# Tuning an antibody Fv against a Mesorhizobium nucleotidyl transferase domain

The target, from a Mesorhizobium polymerase nucleotidyl transferase domain-containing protein: MTAGEIAAYLLGCCGSLGRFESYMFGSTLNGIGEDIDILVVGSVGDALSQLKQELQSASECLPLHILYMQSTEVQHTEFVTREKCVPLTQLASSVAV

The starting antibody Fv: VH: QVQLVQSGAEVKKPGSSVKVSCKASGGTLSNLAISWVRQAPGQGLEWMGWILPNYGLTNYAQKFQGRVIITADESSNTAYMELNSLKSEDTAVYYCAKLELLPSKKKKKKGGINFFIWGQGTMVTVSS VL: DIVLTQTPLSLPVSLGDQASISCRSSQSLNDNFKINPLHWYLQKPGQSPKLLIYKVSNRASGVPDRFSGSGSGTDFTLKISRVEAEDLGVYFCSQLSPPLILTFGAGTKLELK

Computed backbone of the complex, before any changes:
């Protein structure tokens, strides 16, 4: 499985995911992966609670490790830059026509 | 509860095109993957491709690459499948199928599961 | 890609019989990372497929308890304890794998002798 294939699967199976910024990071981006590291950026609320249920369902099929951060945390830690996170939509476009 | 209603049966000549519509009611079309699947008379189910309407992304089975176009119109809550250069072997019932999530159980937090809900099917007959 | 192989392709029965349908996957569905859920659909004549069993063994809403599913790894079974007329049709096993590849077994036609 490639990072793009996994990203397309998540975007297609998780209906709330498009309401958040979402990224893949870690070793799976390089084809070396035991775990699939996902960053979800957004605020606590009903939409996030629903997304957590959807991602929990996907994690029954895939070895997901999901990090939830608010926008202020991402900016303060510079996590996206430091961890070389790639948006799921960018990855999924690699398997699209 | 989402329901999918497809356009009516069509009779087509070889070499022509068909465009089948799939309208969602009782929910939004665009939030989960939509697949198109066909079934020739007396045969099994054959996956044709998918669309992720929220992201404008499509993927087609190799057999149909170059002949199939899958689109979605969010304003009408409708997906479309167009199959070009029709041949007699394209005679089939065409289904749209939308991915849905069953609710998780309260106890043990059993995760929900993605499964497909299906439109009623559209018979496309290709005859000379 | 994962291939699902169903046996038998045709299963003639009498009403009241027990029926058993097999689905075998080309790869383990609970190997490598996590279980890849296997589902069963029933397609009655002139109708679209309807979800019957999800995640191997869970009955969908409204499905009678005479239906049961079991299996793990590569081997999965659907059983009907006492066949009724409304159970006739074609049964498909199915799974969804990245990148949203939808795979079906060829189907098993449950029909009267």
């Amino acid at each position: 499985m490639t990072a793009g294939e996994i990203a397309a699967y998540l975007l297609g199976c998780c209906g709330s995911l498009g309401r958040f910024e979402s990224y893949m990071f870690g070793s799976t981006l390089n084809g070396i992966g035991e775990d699939i590291d996902i960053l979800v950026v957004g605020s606590v609320g009903d939409a996030l609670s629903q997304l957590k249920q959807e991602l929990q369902s996907a994690s029954e099929c895939l070895p997901l490790h999901i990090l939830y951060m608010q926008s202020t945390e991402v900016q303060h830690t510079e996590f996206v830059t430091r961890e070389k996170c790639v948006p799921l939509t960018q990855l999924a476009s690699s398997v699209a026509v | 509860q989402v329901q999918l209603v497809q356009s009516g049966a069509e009779v087509k000549k070889p070499g022509s095109s068909v465009k089948v519509s799939c309208k969602a009611s009782g929910g939004t079309l665009s939030n989960l993957a939509i697949s198109w699947v066909r079934q020739a008379p007396g045969q099994g189910l054959e996956w044709m491709g998918w669309i992720l309407p929220n992201y404008g992304l499509t993927n087609y089975a190799q057999k149909f690459q170059g002949r199939v176009i899958i689109t979605a119109d969010e304003s009408s809550n409708t997906a479309y499948m167009e199959l070009n250069s029709l041949k007699s072997e394209d005679t089939a019932v065409y289904y749209c199928a939308k991915l849905e999530l069953l609710p998780s159980k309260k106890k043990k937090k059993k995760g929900g599961i993605n499964f497909f809900i299906w439109g009623q099917g559209t018979m496309v007959t290709v005859s000379s | 890609d994962i291939v699902l192989t169903q046996t038998p392709l045709s299963l003639p029965v009498s009403l009241g019989d027990q029926a058993s349908i097999s689905c075998r996957s080309s790869q383990s569905l609970n190997d490598n990372f996590k279980i890849n859920p296997l589902h069963w659909y029933l397609q009655k004549p002139g109708q679209s497929p309807k979800l019957l069993i999800y995640k191997v063994s869970n009955r969908a809403s409204g499905v009678p308890d005479r239906f049961s599913g079991s299996g793990s790894g590569t081997d999965f079974t659907l059983k009907i304890s006492r066949v009724e007329a409304e159970d006739l049709g074609v049964y498909f096993c199915s799974q969804l794998s990245p990148p949203l590849i939808l795979t079906f077994g060829a189907g098993t036609k449950l029909e009267l002798k």

The site spans the target's N-terminal helix and following loop (Met1 to Gly18), a second helix and loop (Gln53 to Pro63), and the C-terminal segment (Thr89 to Val97). Antibody residues carry H: for the heavy chain or L: for the light, and unprefixed residues are the target's. Numbering runs sequentially along each chain, following no antibody scheme. Nothing here is assayed: all structures and effects on binding are a model's predictions.

Each mutant is built on, and compared with, the best design so far, called the current lead.

## 1. L:Asn32Arg

L:Asn32, in CDR-L1, has no steady contact with the target. The arginine mutant scores above the starting design and becomes the current lead. Arginine lies against Met1, Thr28, Ile36 and Pro63 and hydrogen-bonds to Thr28 and the Ile32 backbone. Its length probably brings new surface within reach.

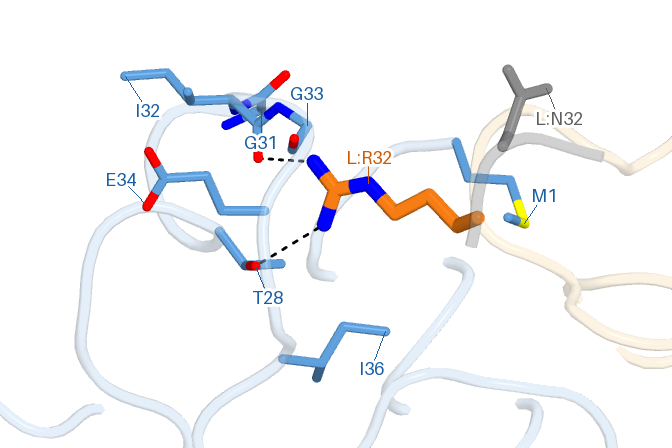
L:Asn32Arg near Met1, Thr28, Ile32 and Ile36, with the old binder overlaid on the new pose; in close-ups the old side chain is gray, the new one orange and target residues blue. Dashes in these pictures mark polar contacts in a single prediction; the text follows the consensus of the predictions, so the two can differ.

## 2. H:Leu52Gln and L:Pro37Ala

H:Leu52 in CDR-H2 grazes Ala8, Leu11 and Gly12, while L:Pro37 in CDR-L1 makes no lasting contact. This mutant is far inferior by the score and cannot be placed reliably on the target. A polar amide may suit the nonpolar patch poorly, or losing proline may loosen CDR-L1; the two effects cannot be separated.

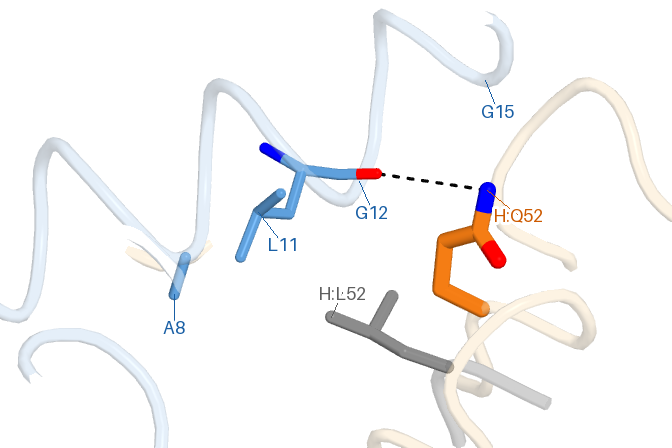
H:Leu52Gln with Ala8, Leu11, Gly12 and Gly15.

## 3. H:Tyr55Trp

In CDR-H2, H:Tyr55 rests against Leu11, Gly18 and Thr89 and hydrogen-bonds to the Gly18 backbone. Tryptophan scores far below the lead. It keeps the packing and adds Leu17, but the Gly18 bond disappears, as do CDR-H1 contacts with Gly15. The site seems to need tyrosine's hydroxyl and smaller ring more than extra nonpolar surface.

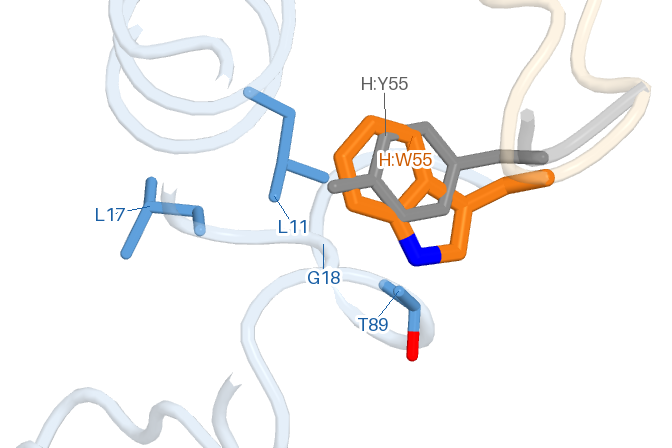
H:Tyr55Trp with Leu11, Leu17, Gly18 and Thr89.

## 4. H:Trp50Phe and L:Ile35Met

H:Trp50 in CDR-H2 touches Ala8, and L:Ile35 in CDR-L1 brushes Glu60 and Cys61. The mutant scores level with the lead, which stays. Phenylalanine makes no steady contact, and methionine remains as peripheral as isoleucine. New packing by H:Leu52 on Gly12 and H:Leu57 on Val95 may offset the losses.

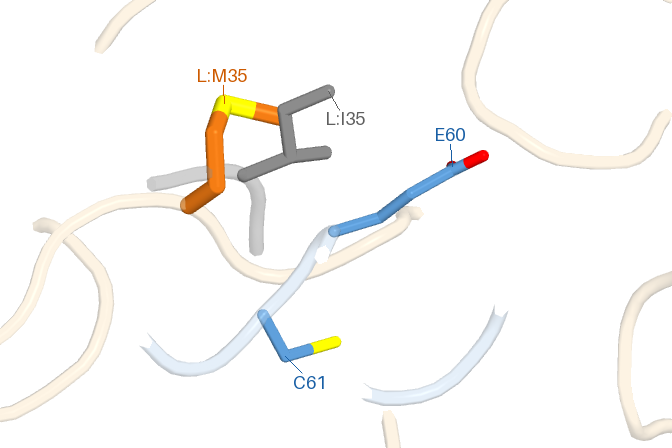
L:Ile35Met with Glu60 and Cys61.

## 5. H:Thr58Ala

H:Thr58 in CDR-H2 forms a main-chain hydrogen bond with Val97. The score is essentially unchanged, and alanine is not adopted. The bond survives, as expected for an interaction that does not use the side chain.

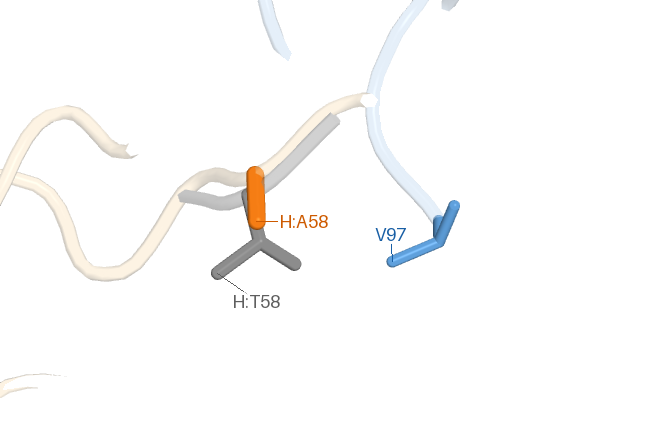
H:Thr58Ala with Val97.

## 6. H:Leu57Glu and H:Thr58Ile

H:Leu57 in CDR-H2 covers Ala92, Ser93 and Ala96, next to the bond between H:Thr58 and Val97. Together the substitutions score far below the lead, and no dependable pose emerges. Burying a carboxylate against this uncharged patch is a plausible cause, especially as position 58 accepts alanine, but the bulkier isoleucine could also contribute.

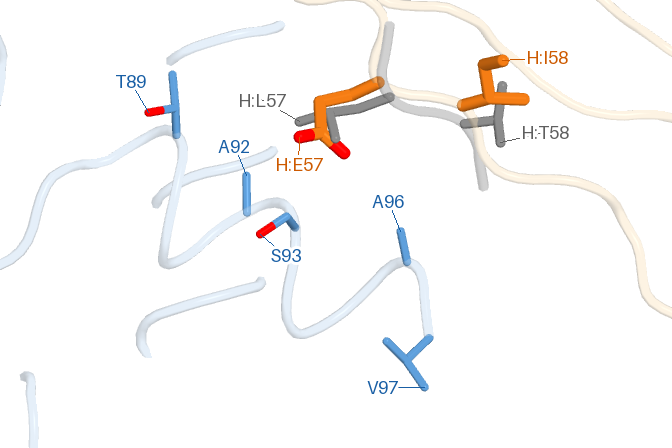
H:Leu57Glu and H:Thr58Ile with Thr89, Ala92, Ser93, Ala96 and Val97.

## 7. H:Leu57Lys and L:Phe33Pro

H:Leu57 leaves the same patch, and CDR-L1 loses L:Phe33, which contacts Tyr9, Cys61 and Leu62. By the score the mutant is greatly inferior, and its placement is uncertain. Both charges at H:57 now accompany a large drop, suggesting a preference for a nonpolar residue. Neither is tested alone, however, and exchanging an aromatic ring for proline could be costly in itself.

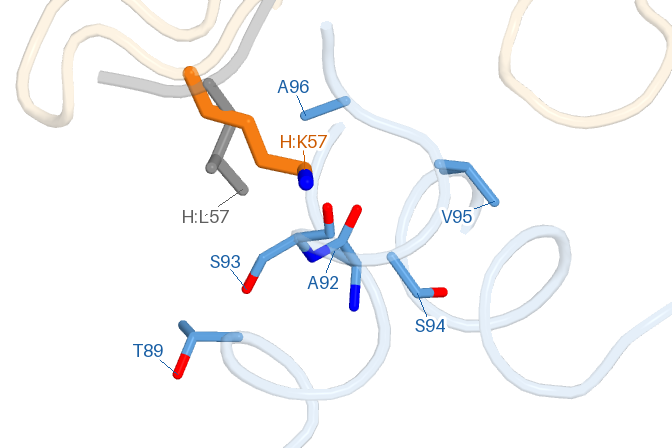
H:Leu57Lys overlaid on the earlier design's pose, with Thr89 and Ala92 through Ala96.

## 8. H:Leu29Ile and H:Leu101Asn

H:Leu29 in CDR-H1 has no steady target contact, while H:Leu101 in CDR-H3 leans on Glu54. The mutant is superior by the score, and both substitutions enter the lead. Isoleucine still makes no contact, and asparagine hydrogen-bonds to the Cys13 backbone. An amide plausibly fits these polar surroundings better than leucine, although an indirect benefit from isoleucine cannot be excluded.

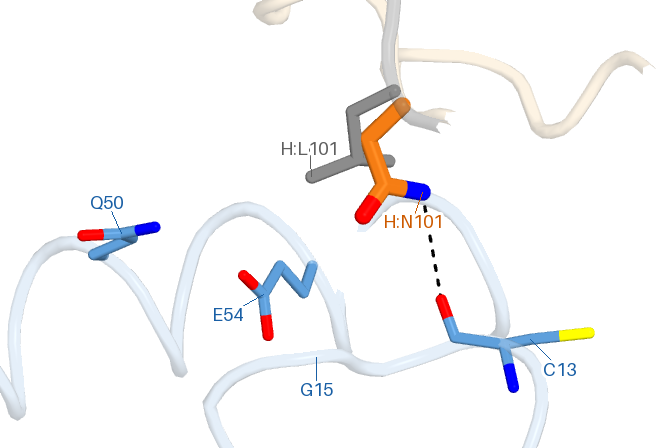
H:Leu101Asn with Cys13, Gly15, Gln50 and Glu54.

## 9. H:Trp50Leu

H:Trp50 still touches Ala8 in the new lead. With leucine, the design scores far below it. The Ala8 contact goes, and H:Leu32 parts from Cys13, Cys14 and Gly15. Phenylalanine also gave up Ala8 in mutant 4 without a net penalty, so that contact is an unlikely explanation. An aromatic ring here may instead support the surrounding loops.

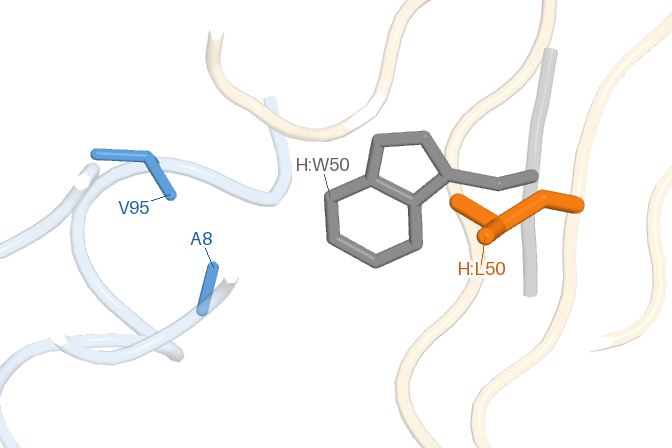
H:Trp50Leu with Ala8 and Val95.

## 10. L:Lys55Val

L:Lys55 in CDR-L2 forms a salt bridge with Glu60. The valine mutant is inferior by the score. Short and uncharged, valine makes no steady contact, and the lost charge pair probably accounts for the decline.

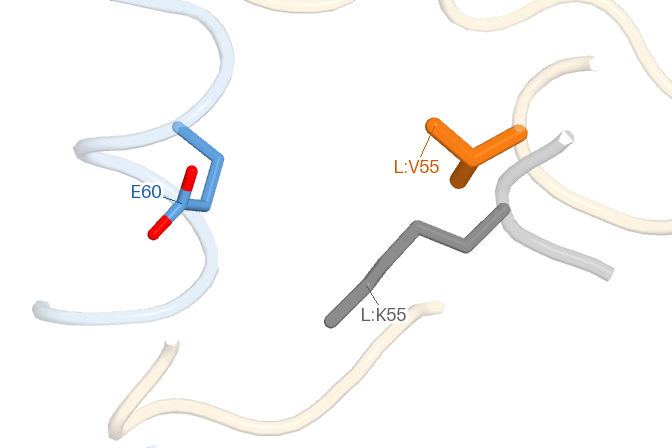
L:Lys55Val with Glu60.

## 11. L:Leu100Pro

L:Leu100 in CDR-L3 sits against Ala8, Tyr9 and Gly12 on the first helix. Proline puts the mutant far below the lead's score. Only a faint contact with Ala8 remains. Small helix residues leave a hollow that leucine probably fills, whereas proline lacks the reach and may also distort the loop.

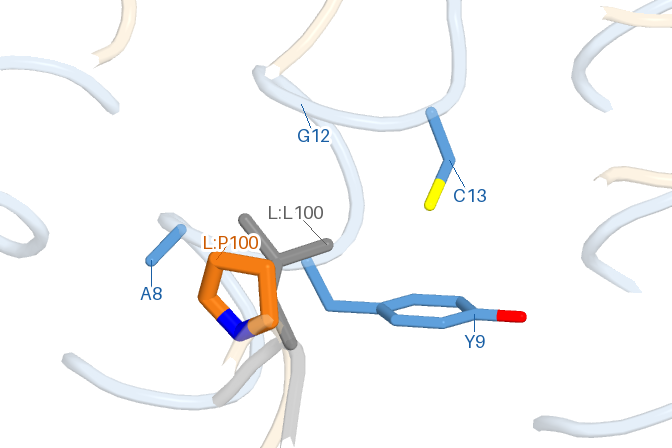
L:Leu100Pro with Ala8, Tyr9, Gly12 and Cys13.

## 12. H:Asn114Phe and L:Ile35Ser

H:Asn114 in CDR-H3 touches Cys13 and hydrogen-bonds to its backbone, while L:Ile35 just reaches Cys61. The score barely moves, so neither substitution is kept. Phenylalanine trades the bond for packing across Cys13, Ser57 and Ala58, and serine bonds to the Glu60 backbone. Gains and losses may simply cancel.

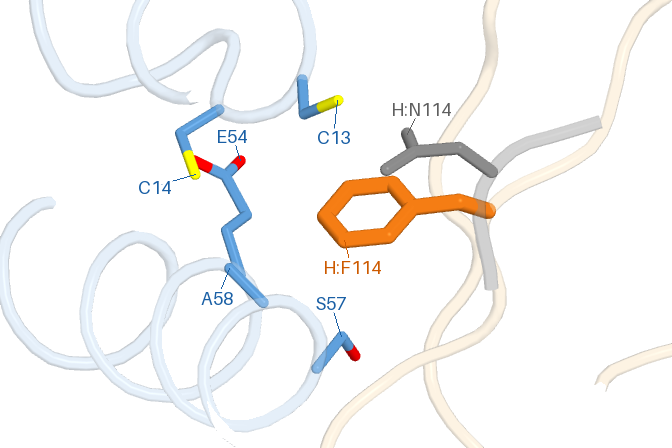
H:Asn114Phe with Cys13, Cys14, Glu54, Ser57 and Ala58.

## 13. H:Ala33Pro and H:Leu99Val

H:Ala33 in CDR-H1 lies against Gly12 and shares a main-chain hydrogen bond with it; H:Leu99 in CDR-H3 contacts Cys13. This pair proves far inferior by the score. Proline, having no backbone NH, still touches Gly12 but loses the bond. The shorter valine leaves Cys13 and only skims Gly12. Either loss could be responsible.

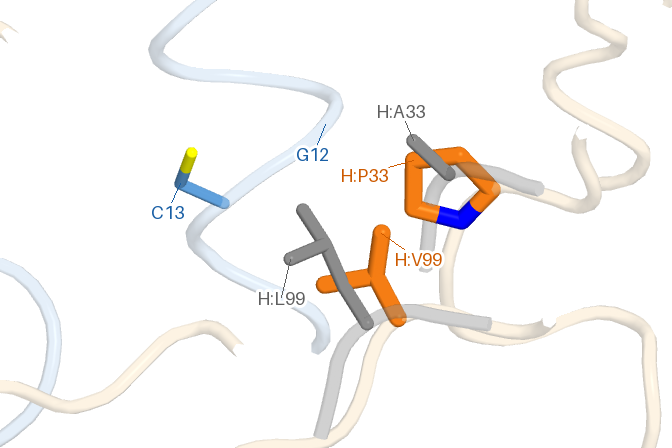
H:Ala33Pro and H:Leu99Val with Gly12 and Cys13.

## 14. L:Ser97Ile

L:Ser97 in CDR-L3 has only a glancing contact with Tyr9. The mutant scores on a par with the lead and is set aside. Isoleucine comes no closer to engaging Tyr9, so its added bulk apparently goes unused.

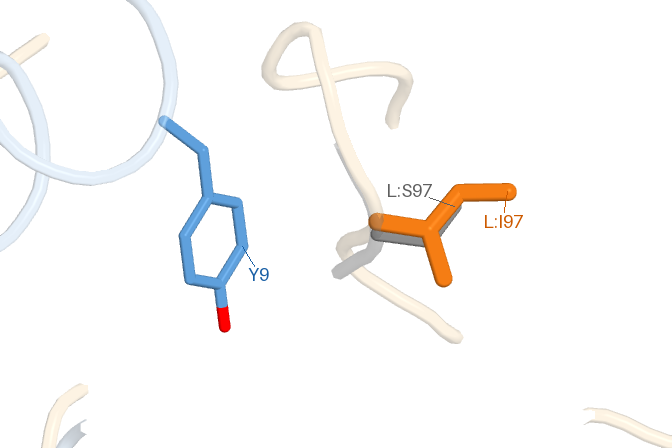
L:Ser97Ile with Tyr9.

## 15. H:Leu32Tyr and H:Gly111Asp

H:Leu32 in CDR-H1 covers Cys13, Cys14 and Gly15, and H:Gly111 in CDR-H3 lightly touches Ser57 and Glu60. The mutant scores above the lead and replaces it. Tyrosine preserves the packing and adds a hydrogen bond to Glu54. Aspartate bonds to Glu60 through its backbone, while H:Asn101 and H:Ser104 gain bonds to Ser57 and Glu60 respectively. This broader polar network probably helps, but neither substitution can be credited alone.

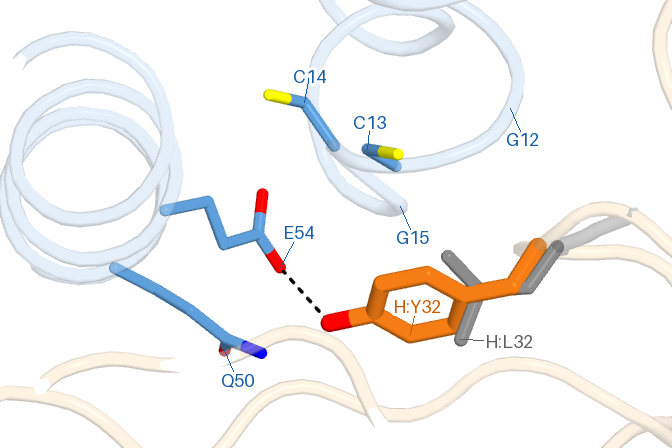
H:Leu32Tyr with Gly12 through Gly15, Gln50 and Glu54.

## 16. H:Leu102Ile and H:Gly112Pro

Within CDR-H3, H:Leu102 grazes Ser57 and the backbone of H:Gly112 bonds to Glu60. The mutant scores below the lead. Isoleucine has no steady contact, and proline packs against Ser57 and moves the backbone bond there. H:Asn101 loses both Glu54 and Ser57, suggesting that one or both substitutions reshape the loop unfavorably.

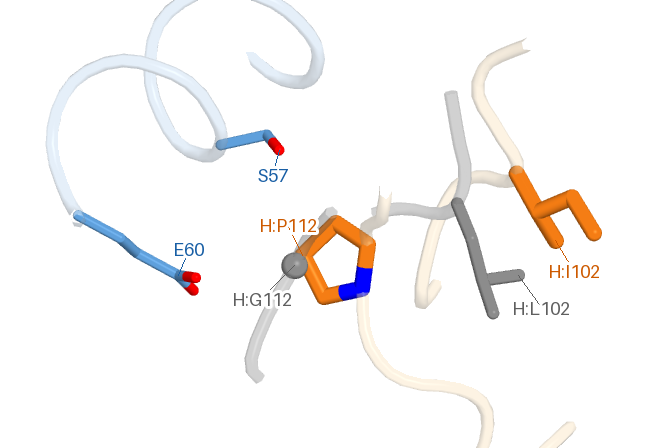
H:Gly112Pro and H:Leu102Ile with Ser57 and Glu60.

## The final design

Mutant 15 is the best overall, scoring far above the start with a confidently predicted interface. It carries L:Asn32Arg, H:Leu29Ile, H:Leu101Asn, H:Leu32Tyr and H:Gly111Asp.

Its sequence: VH: QVQLVQSGAEVKKPGSSVKVSCKASGGTISNYAISWVRQAPGQGLEWMGWILPNYGLTNYAQKFQGRVIITADESSNTAYMELNSLKSEDTAVYYCAKLENLPSKKKKKKDGINFFIWGQGTMVTVSS VL: DIVLTQTPLSLPVSLGDQASISCRSSQSLNDRFKINPLHWYLQKPGQSPKLLIYKVSNRASGVPDRFSGSGSGTDFTLKISRVEAEDLGVYFCSQLSPPLILTFGAGTKLELK

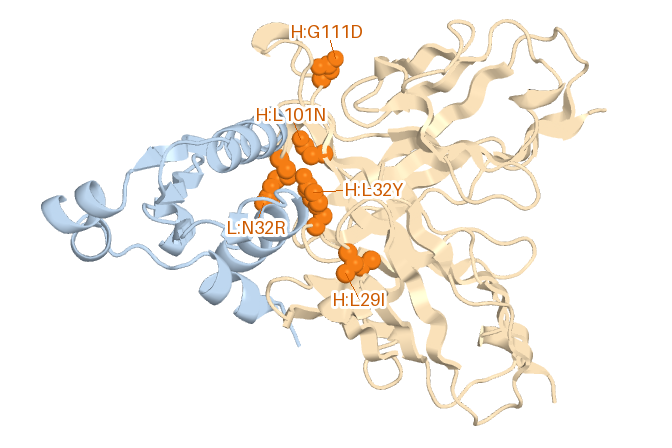
The final complex, with the target pale blue, the binder pale orange and side chains that differ from the start as orange spheres.

## What the target wants

Around the first helix, the predictions favor close nonpolar packing: leucine at L:100, an aromatic ring at H:50, and tyrosine at H:55 to bond with the Gly18 backbone. Paired substitutions give more tentative support to H:Ala33 against Gly12, H:Leu99 against Cys13 and H:Leu57 against the C-terminal patch.

Along the second helix, they favor polar partners. L:Lys55 pairs with Glu60, and the improved designs place H:Tyr32 and H:Asn101 by Glu54 and Ser57, with the CDR-H3 backbone bonding to Glu60. At the edge, arginine is preferred to asparagine at L:32, though only its Met1 contact remains in the final model.

The predictions disfavor tryptophan at H:55, leucine at H:50, loss of the charge at L:55 and, less certainly, any charge at H:57. Every mutant that introduces proline into a contacting loop scores below its lead. The substitutions H:Thr58Ala and L:Ser97Ile, and the mutants varying L:35, make little predicted difference.